A binder for this NUDIX hydrolase from Planctomycetota faces a mixed surface, where greasy side chains and exposed backbone lie among charged groups. The chemical problem is to cover the nonpolar parts while giving a partner to any polar group that loses its water. All structures and outcomes here are computed, so each change in binding is a prediction rather than a measurement.

Target sequence: MPTPGETIRQAAALPLRRGRVCLITSRNGKRWVIPKGWIDPGHTAGEAALLEAWEEAGLSGALEREPIGSYLYEKEGQRYHVTVFVMKVIAVAQDWPERSFRQRSWVSPTGFFERIEEADLAEIVRLTVLQHAEEHATV

Starting binder: MKKLKKKFFDDDDDDDKEFFIFQMKHFFKPLLEYSGDDYDFTEDDMKEFDKFMKKQHPKYNFLIKFFFKFLKKFFFKK

A model of the two together, with the target as the first chain:
């Protein structure tokens, strides 16, 4: 149990496949989120992100080596630091550990911004999209 | 925050090796623990994975080739 005032470290995977983003429902089913969880002792942030992508969303693949950003949020007096990685999704399972209580959906980039309620996450993703567009611009 | 003992052994190759090994292990682990029959995983996905891993981990190009040869037989030559 973390103590008040201590920041809990988390890692998240932004799962990309064939031009779409994978979202899952939160545990209570009321929000669309990306796979995310605590960074357990003995794991790096990237390792935690891959583990959570499998456990929560049934996704297998690889991470881009460098995170695309991080953000802080607060809930019930507890601070959380989330490191976000782009995940290249290669294989998608139809049965996975949390299938029984998670919905999974593949959305366009526009659909992502329409559904995600975490503003700091959305900003990180928007910056990443702009960077990729600049690298592949037709003009 | 800084790790002084890592200074003597800090090599980008060592960190890349651990990251590569972790990614290969964790891609493979669900295939061993869950049925592969229900995976959406095509030959085009495998080609993308191969290119991605070789670009990110060029030092392990040969090992990546060998691993994907095995995966191709496992998934597409049943």
């Amino acid at each position: 149990m973390p103590t008040p005032g201590e920041t809990i470290r988390q890692a998240a995977a932004l799962p990309l496949r064939r031009g779409r983003v994978c979202l899952i429902t939160s545990r209570n089913g009321k929000r669309w989120v990306i796979p995310k969880g605590w960074i357990d002792p003995g794991h790096t942030a990237g390792e935690a992100a891959l583990l959570e992508a499998w456990e929560e969303a049934g996704l297998s693949g690889a991470l881009e080596r460098e995170p695309i950003g991080s953000y802080l949020y607060e809930k019930e007096g507890q601070r959380y630091h989330v490191t976000v990685f782009v995940m290249k999704v290669i294989a998608v399972a139809q049965d996975w550990p949390e299938r029984s209580f998670r919905q999974r959906s593949w959305v366009s980039p526009t659909g992502f911004f329409e559904r995600i309620e975490e503003a700091d996450l959305a900003e990180i993703v928007r910056l990443t999209v702009l960077q990729h567009a600049e690298e592949h611009a037709t003009v | 925050m800084k790790k002084l003992k890592k200074k003597f052994f800090d090599d980008d190759d060592d960190d890349d090796k651990e990251f590569f090994i972790f990614q290969m292990k964790h891609f493979f682990k669900p295939l061993l623990e869950y049925s592969g029959d229900d995976y959406d995983f095509t030959e085009d996905d495998m080609k993308e994975f191969d290119k991605f891993m070789k670009k990110q981990h060029p030092k392990y190009n040969f090992l990546i080739k060998f691993f994907f040869k095995f995966l191709k037989k496992f998934f597409f030559k049943k």

The binder meets the target with two helices and the loop between them. Each mutant is made from the baseline, the best design so far, and ranked against it.

Problem: Binder loop residue D38 hydrogen-bonds to the target's Q94, backbone to backbone, while F52 in the second helix rests on the target's A62, L63, E64 and K88. What do D38Y and F52D do together?

Solution: The mutant ranks far lower. Y38 touches the target's A93 but loses the backbone bond, and D52 keeps only K88, now with a salt bridge. That charge pair probably cannot repay the lost ring and bond, though the swaps' effects cannot be separated.

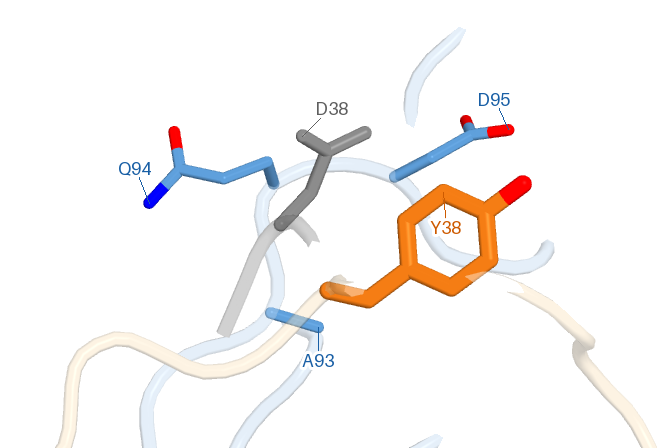
D38Y beside the target's A93, Q94 and D95, with the old side chain gray, the new one orange and target residues blue. Only one of the repeated predictions is pictured each time, with dashes for its possible hydrogen bonds; the description keeps to bonds found in a majority of the models.

Problem: Binder D12, in the first helix, has no lasting target contact, and loop residue Y39 lies against the target's W54, A91 and A93. How does a mutant with D12T and Y39F fare?

Solution: It ranks higher and becomes the baseline. T12 stays clear of the target and F39 keeps the same neighbors, while binder F22, H26 and F27 gain contacts. A ring without a hydroxyl may suit this nonpolar patch, but either swap could be responsible.

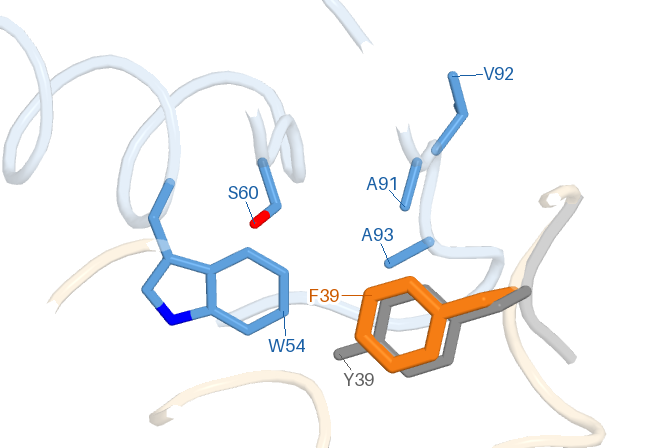
Y39F with the target's W54, A91 and A93.

Problem: In the binder's second helix, D45 forms salt bridges with the target's R17 and R18 and touches its I90. What follows from D45N?

Solution: The ranking falls a long way. N45 hydrogen-bonds to the target's R18 and I90 backbone, but the salt bridges are gone. Asparagine is nearly the same shape as aspartate, so the missing charge is the likely cause.

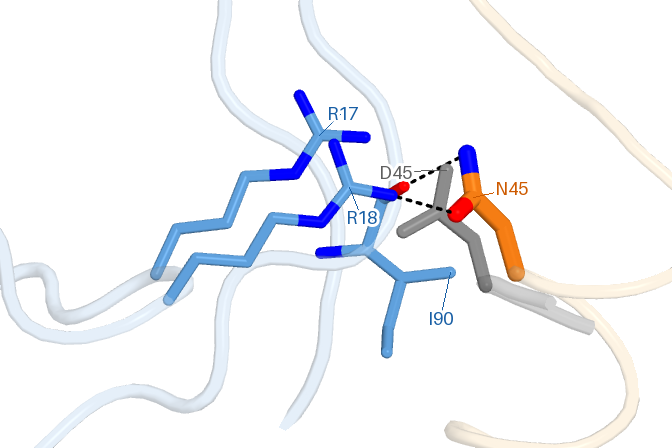
D45N with the target's R17, R18 and I90.

Problem: Binder D16, in the first helix, pairs with the charge of the target's R65. Q56, in the second, touches that arginine and hydrogen-bonds to the target backbone at L63 and R65. What happens with D16N and Q56L?

Solution: This pair ranks far lower. N16 keeps a neutral hydrogen bond to the arginine, and L56 merely leans on it. Losing the salt bridge, the bonds to the backbone, or both could explain the drop.

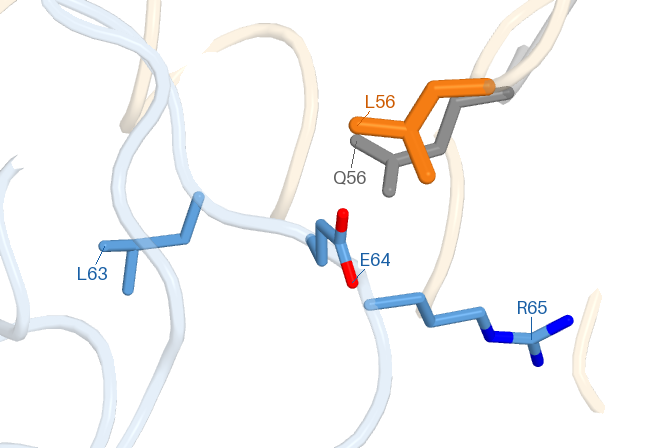
Q56L with the target's L63, E64 and R65.

Problem: On the binder's first helix, Q23 touches the target's A62 and hydrogen-bonds to its L63 backbone. F27 covers the target's S60, G61 and I90, with a backbone bond to S60. Where do Q23E and F27L place the design?

Solution: They place it far lower. E23 retains its contacts, while L27 keeps the S60 bond but rests only on G61. Leucine may be too small to span this patch, and a charge beside the target backbone may also cost something.

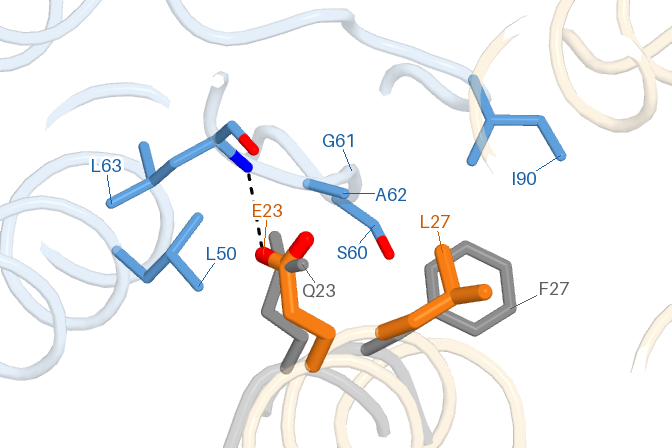
Q23E and F27L with the target's S60, G61, A62, L63 and I90.

Problem: Binder F27 lies over the target's S60, G61 and I90, and D45 pairs with its R17 and R18. What comes of F27Q with D45I?

Solution: The mutant ranks far lower, and the prediction finds no reliable placement for it. There are no new contacts to interpret, but removing a covering ring and a paired charge together plausibly undermines the fit.

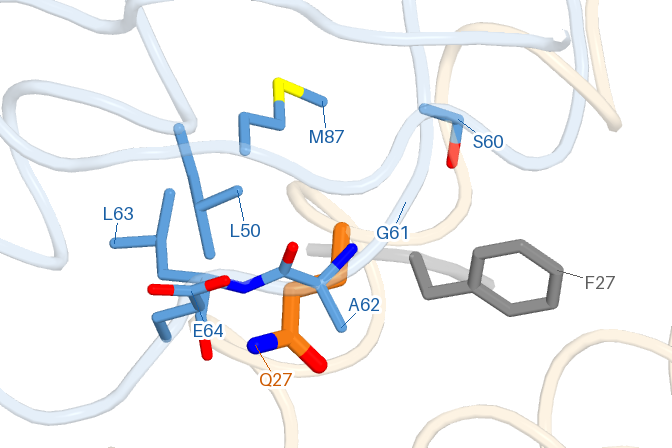
F27Q laid onto the earlier design's pose, near the target's S60, G61, A62 and L63.

Problem: With binder D16 bridging to the target's R65 and F27 spanning its S60, G61 and I90, what is the effect of D16E and F27L?

Solution: The result is a far lower rank. E16 only grazes the arginine, and L27 again rests on G61 alone. The longer acid seems poorly placed for the bridge, although the smaller side chain at 27 could equally account for the fall.

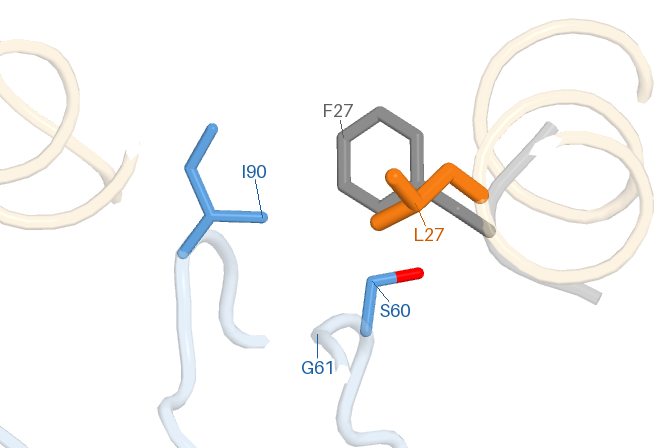
F27L with the target's S60, G61 and I90.

Problem: Binder F22, in the first helix, sits against the target's helical G46, E47 and L50. F49, in the second, meets the target's I90. How do F22N and F49N compare with the baseline?

Solution: Together they rank far lower. N22 reaches only E47, while N49 still touches I90. Small polar amides are probably poor covers for leucine and isoleucine, though neither swap is isolated here.

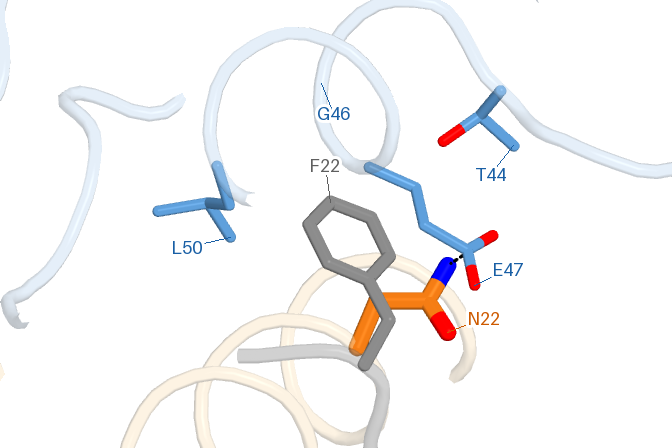
F22N with the target's G46, E47 and L50.

Problem: Binder Q23 contacts the target's A62 and L63 backbone, and F49 contacts its I90. What do Q23E and F49L bring?

Solution: They bring a far lower ranking. Both new residues keep their partners, although binder F22, H26 and F27 each shed a contact. The local contacts leave the size of the drop unexplained.

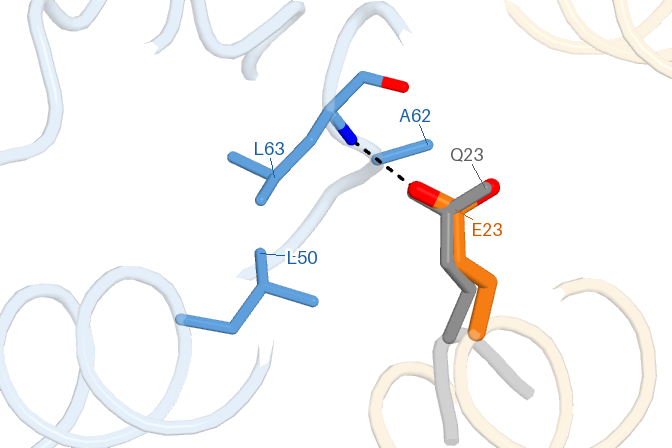
Q23E with the target's L50, A62 and L63.

Problem: Binder D16 has its salt bridge to the target's R65, and F22 covers the target's G46, E47 and L50. What happens under D16H and F22L?

Solution: The design ranks far below the baseline. H16 touches and hydrogen-bonds to the arginine without a salt bridge, and L22 reaches only E47. Lost charge pairing and reduced coverage are both plausible causes.

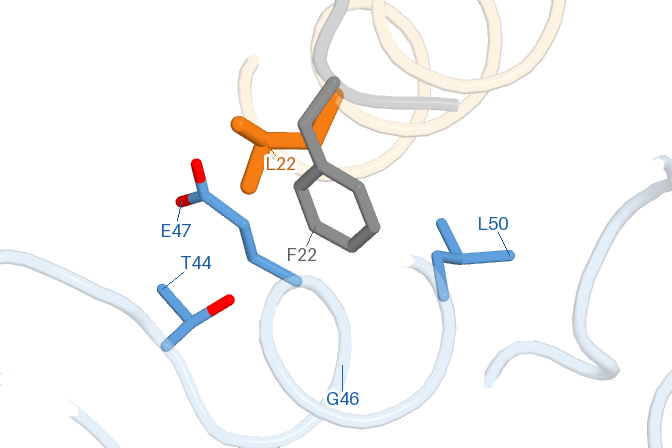
F22L with the target's G46, E47 and L50.

Problem: Binder D15, in the first helix, bonds through its backbone to the target's R65. Loop residue D40 has a salt bridge and a backbone bond to the target's R17, and pairs backbones with its V92. How do D15S and D40L fare?

Solution: This mutant ranks far lower. S15 scarcely meets R65, while L40 keeps the V92 bond and touches the target's Q94 but abandons R17. Losing an acid beside that arginine may be costly, though D15S could contribute.

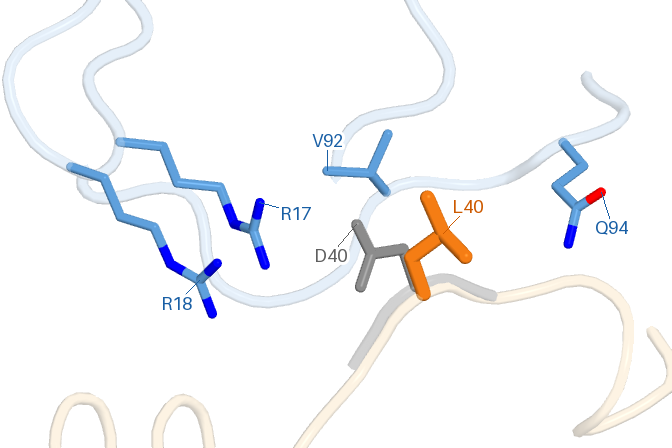
D40L with the target's R17, R18, V92 and Q94.

Problem: In the binder's first helix, F19 nestles against the target's L63 and R65. What does the hydroxyl added by F19Y do?

Solution: It sends the design far lower. Y19 only brushes the target's L63 and E64, and binder F22 and H26 also lose contacts. The hydroxyl probably finds neither room nor a partner, displacing the ring.

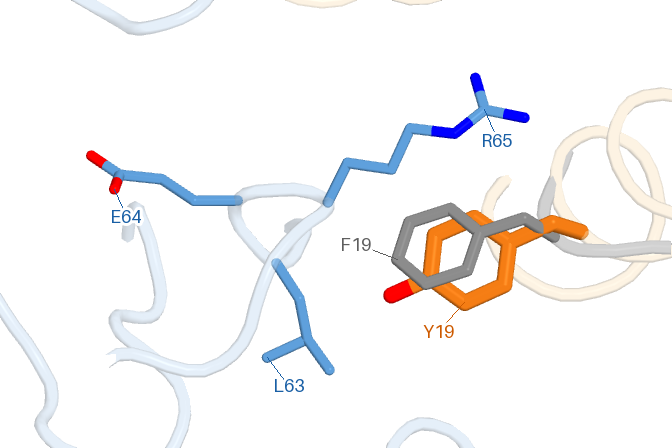
F19Y with the target's L63, E64 and R65.

Problem: Binder loop residue D38 shares a backbone hydrogen bond with the target's Q94. What is the outcome of D38N?

Solution: The mutant ranks higher and takes over as the baseline. N38 keeps that bond, touches the target's D95 and hydrogen-bonds to its backbone, while binder D37 gains a bond to the target's Q94. The amide can donate a hydrogen bond and probably relieves repulsion from the acidic D95, apparently outweighing some contacts lost elsewhere.

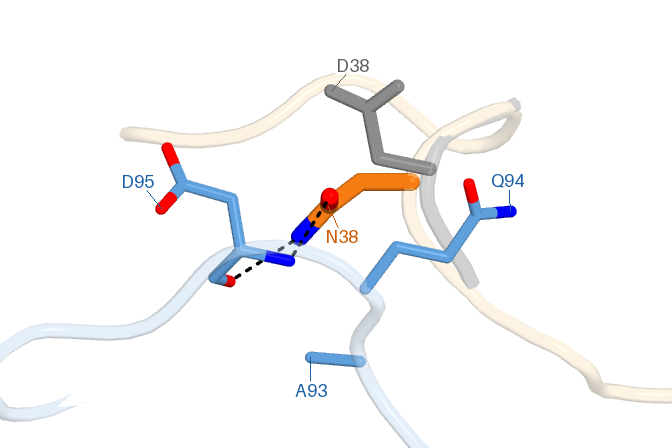
D38N with the target's A93, Q94 and D95.

Problem: Binder F22 rests on the target's G46, E47 and L50, while K25, along the same helix, just grazes E47. What results from F22G and K25Q?

Solution: The pair ranks lower. G22 hardly touches E47, and Q25 has no stable contact. Lost coverage or glycine's weak helix preference may be responsible. The drop is milder than with F22N or F22L, suggesting that their accompanying swaps did some of the earlier harm.

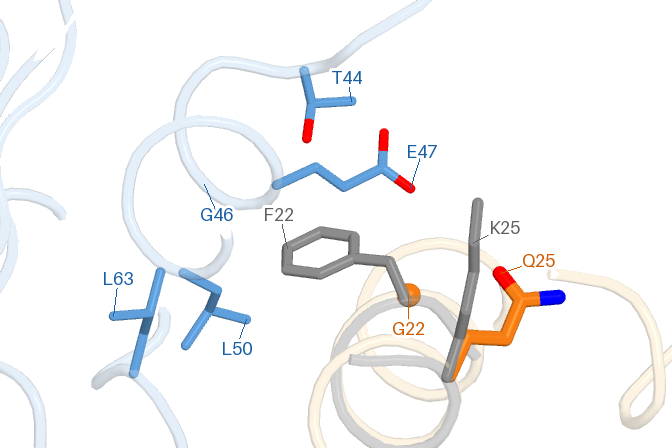
F22G and K25Q with the target's G46, E47 and L50.

Problem: Binder D45 still bridges to the target's R17 and R18. How does D45N fare in the baseline that carries N38?

Solution: It ranks far lower once more, this time with no dependable binding arrangement. The same result in two backgrounds supports the inference that this position needs its negative charge.

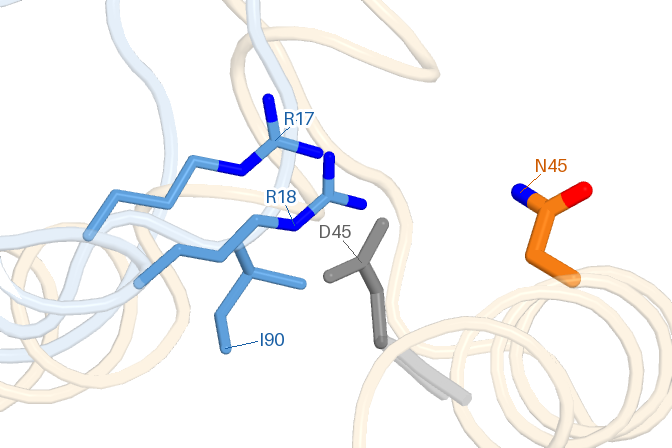
D45N laid onto the earlier design's pose, with the target's R17, R18 and I90.

Problem: K2, in a loop at the binder's N-terminus, has no persistent target contact. What does K2I do?

Solution: The ranking is essentially unchanged, and the swap is not kept. I2 settles against the target's D120, E123 and I124, away from the main site. A greasy side chain among acids may offer little net gain.

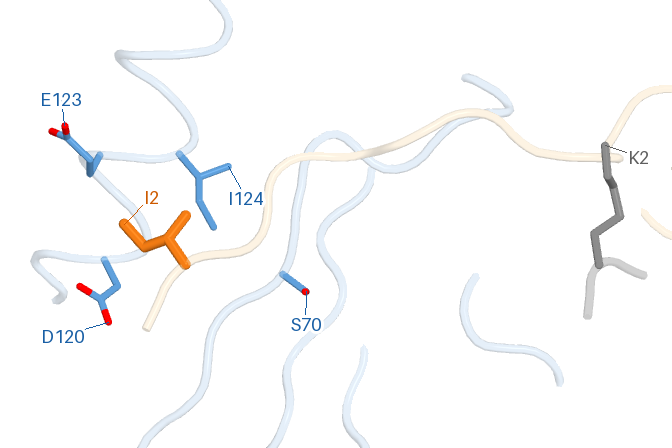
K2I, with the old binder laid onto the new pose, near the target's D120, E123 and I124.

Problem: Binder F49, in the second helix, lies against the target's I90. What does F49L do by itself?

Solution: The mutant drops far down the ranking. L49 still touches I90, but binder F27 loses the target's A91. The contacts explain little, though the ring's bulk may fill space or brace the binder. This swap could also account for the fall seen with Q23E and F49L together.

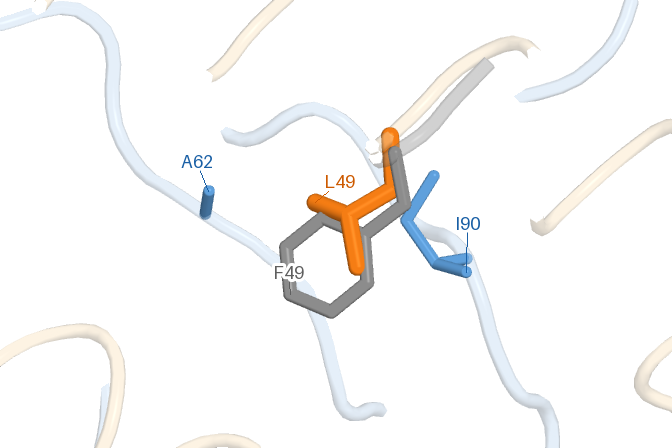
F49L with the target's A62 and I90.

Problem: F8, in the binder's N-terminal loop, makes no regular contact with the target. How does F8L rank?

Solution: It comes out about level, and the baseline stands. L8 also stays away from the target, which probably explains the indifference.

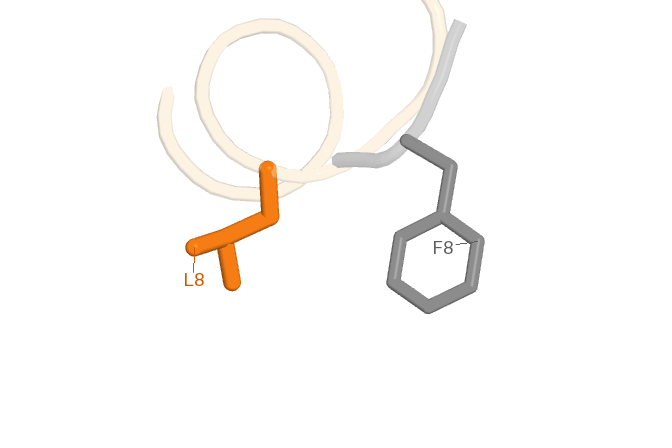
F8L, with the old binder laid onto the new pose and no target residue near enough to draw.

The best design carries D12T, Y39F and D38N. It ranks far higher than the start, and its interface is predicted with confidence.

Final binder: MKKLKKKFFDDTDDDDKEFFIFQMKHFFKPLLEYSGDNFDFTEDDMKEFDKFMKKQHPKYNFLIKFFFKFLKKFFFKK

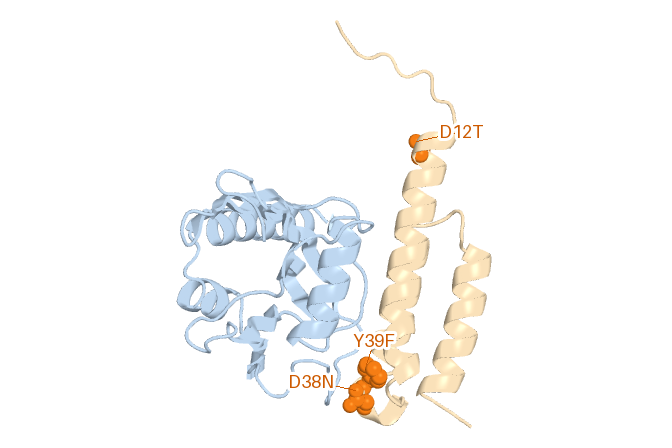
The final complex, with the target pale blue, the binder pale orange and side chains that differ from the start as orange spheres.

The predictions favor a binder with aromatic rings over the target's nonpolar patches and acids facing its arginines. Single swaps give the clearest guidance: binder position 19 favors phenylalanine against the target's L63 and R65, 49 favors phenylalanine against I90, 45 favors aspartate beside R17 and R18, and 38 favors a neutral amide beside D95.

Paired swaps more tentatively support phenylalanine at binder positions 22, 27, 39 and 52, aspartate at 16 and 40 facing the target's R65 and R17, and glutamine at 23 and 56 to bond with its L63 backbone. The predictions argue against shrinking the interface rings, adding a hydroxyl at binder position 19, or neutralizing the acids that meet arginines.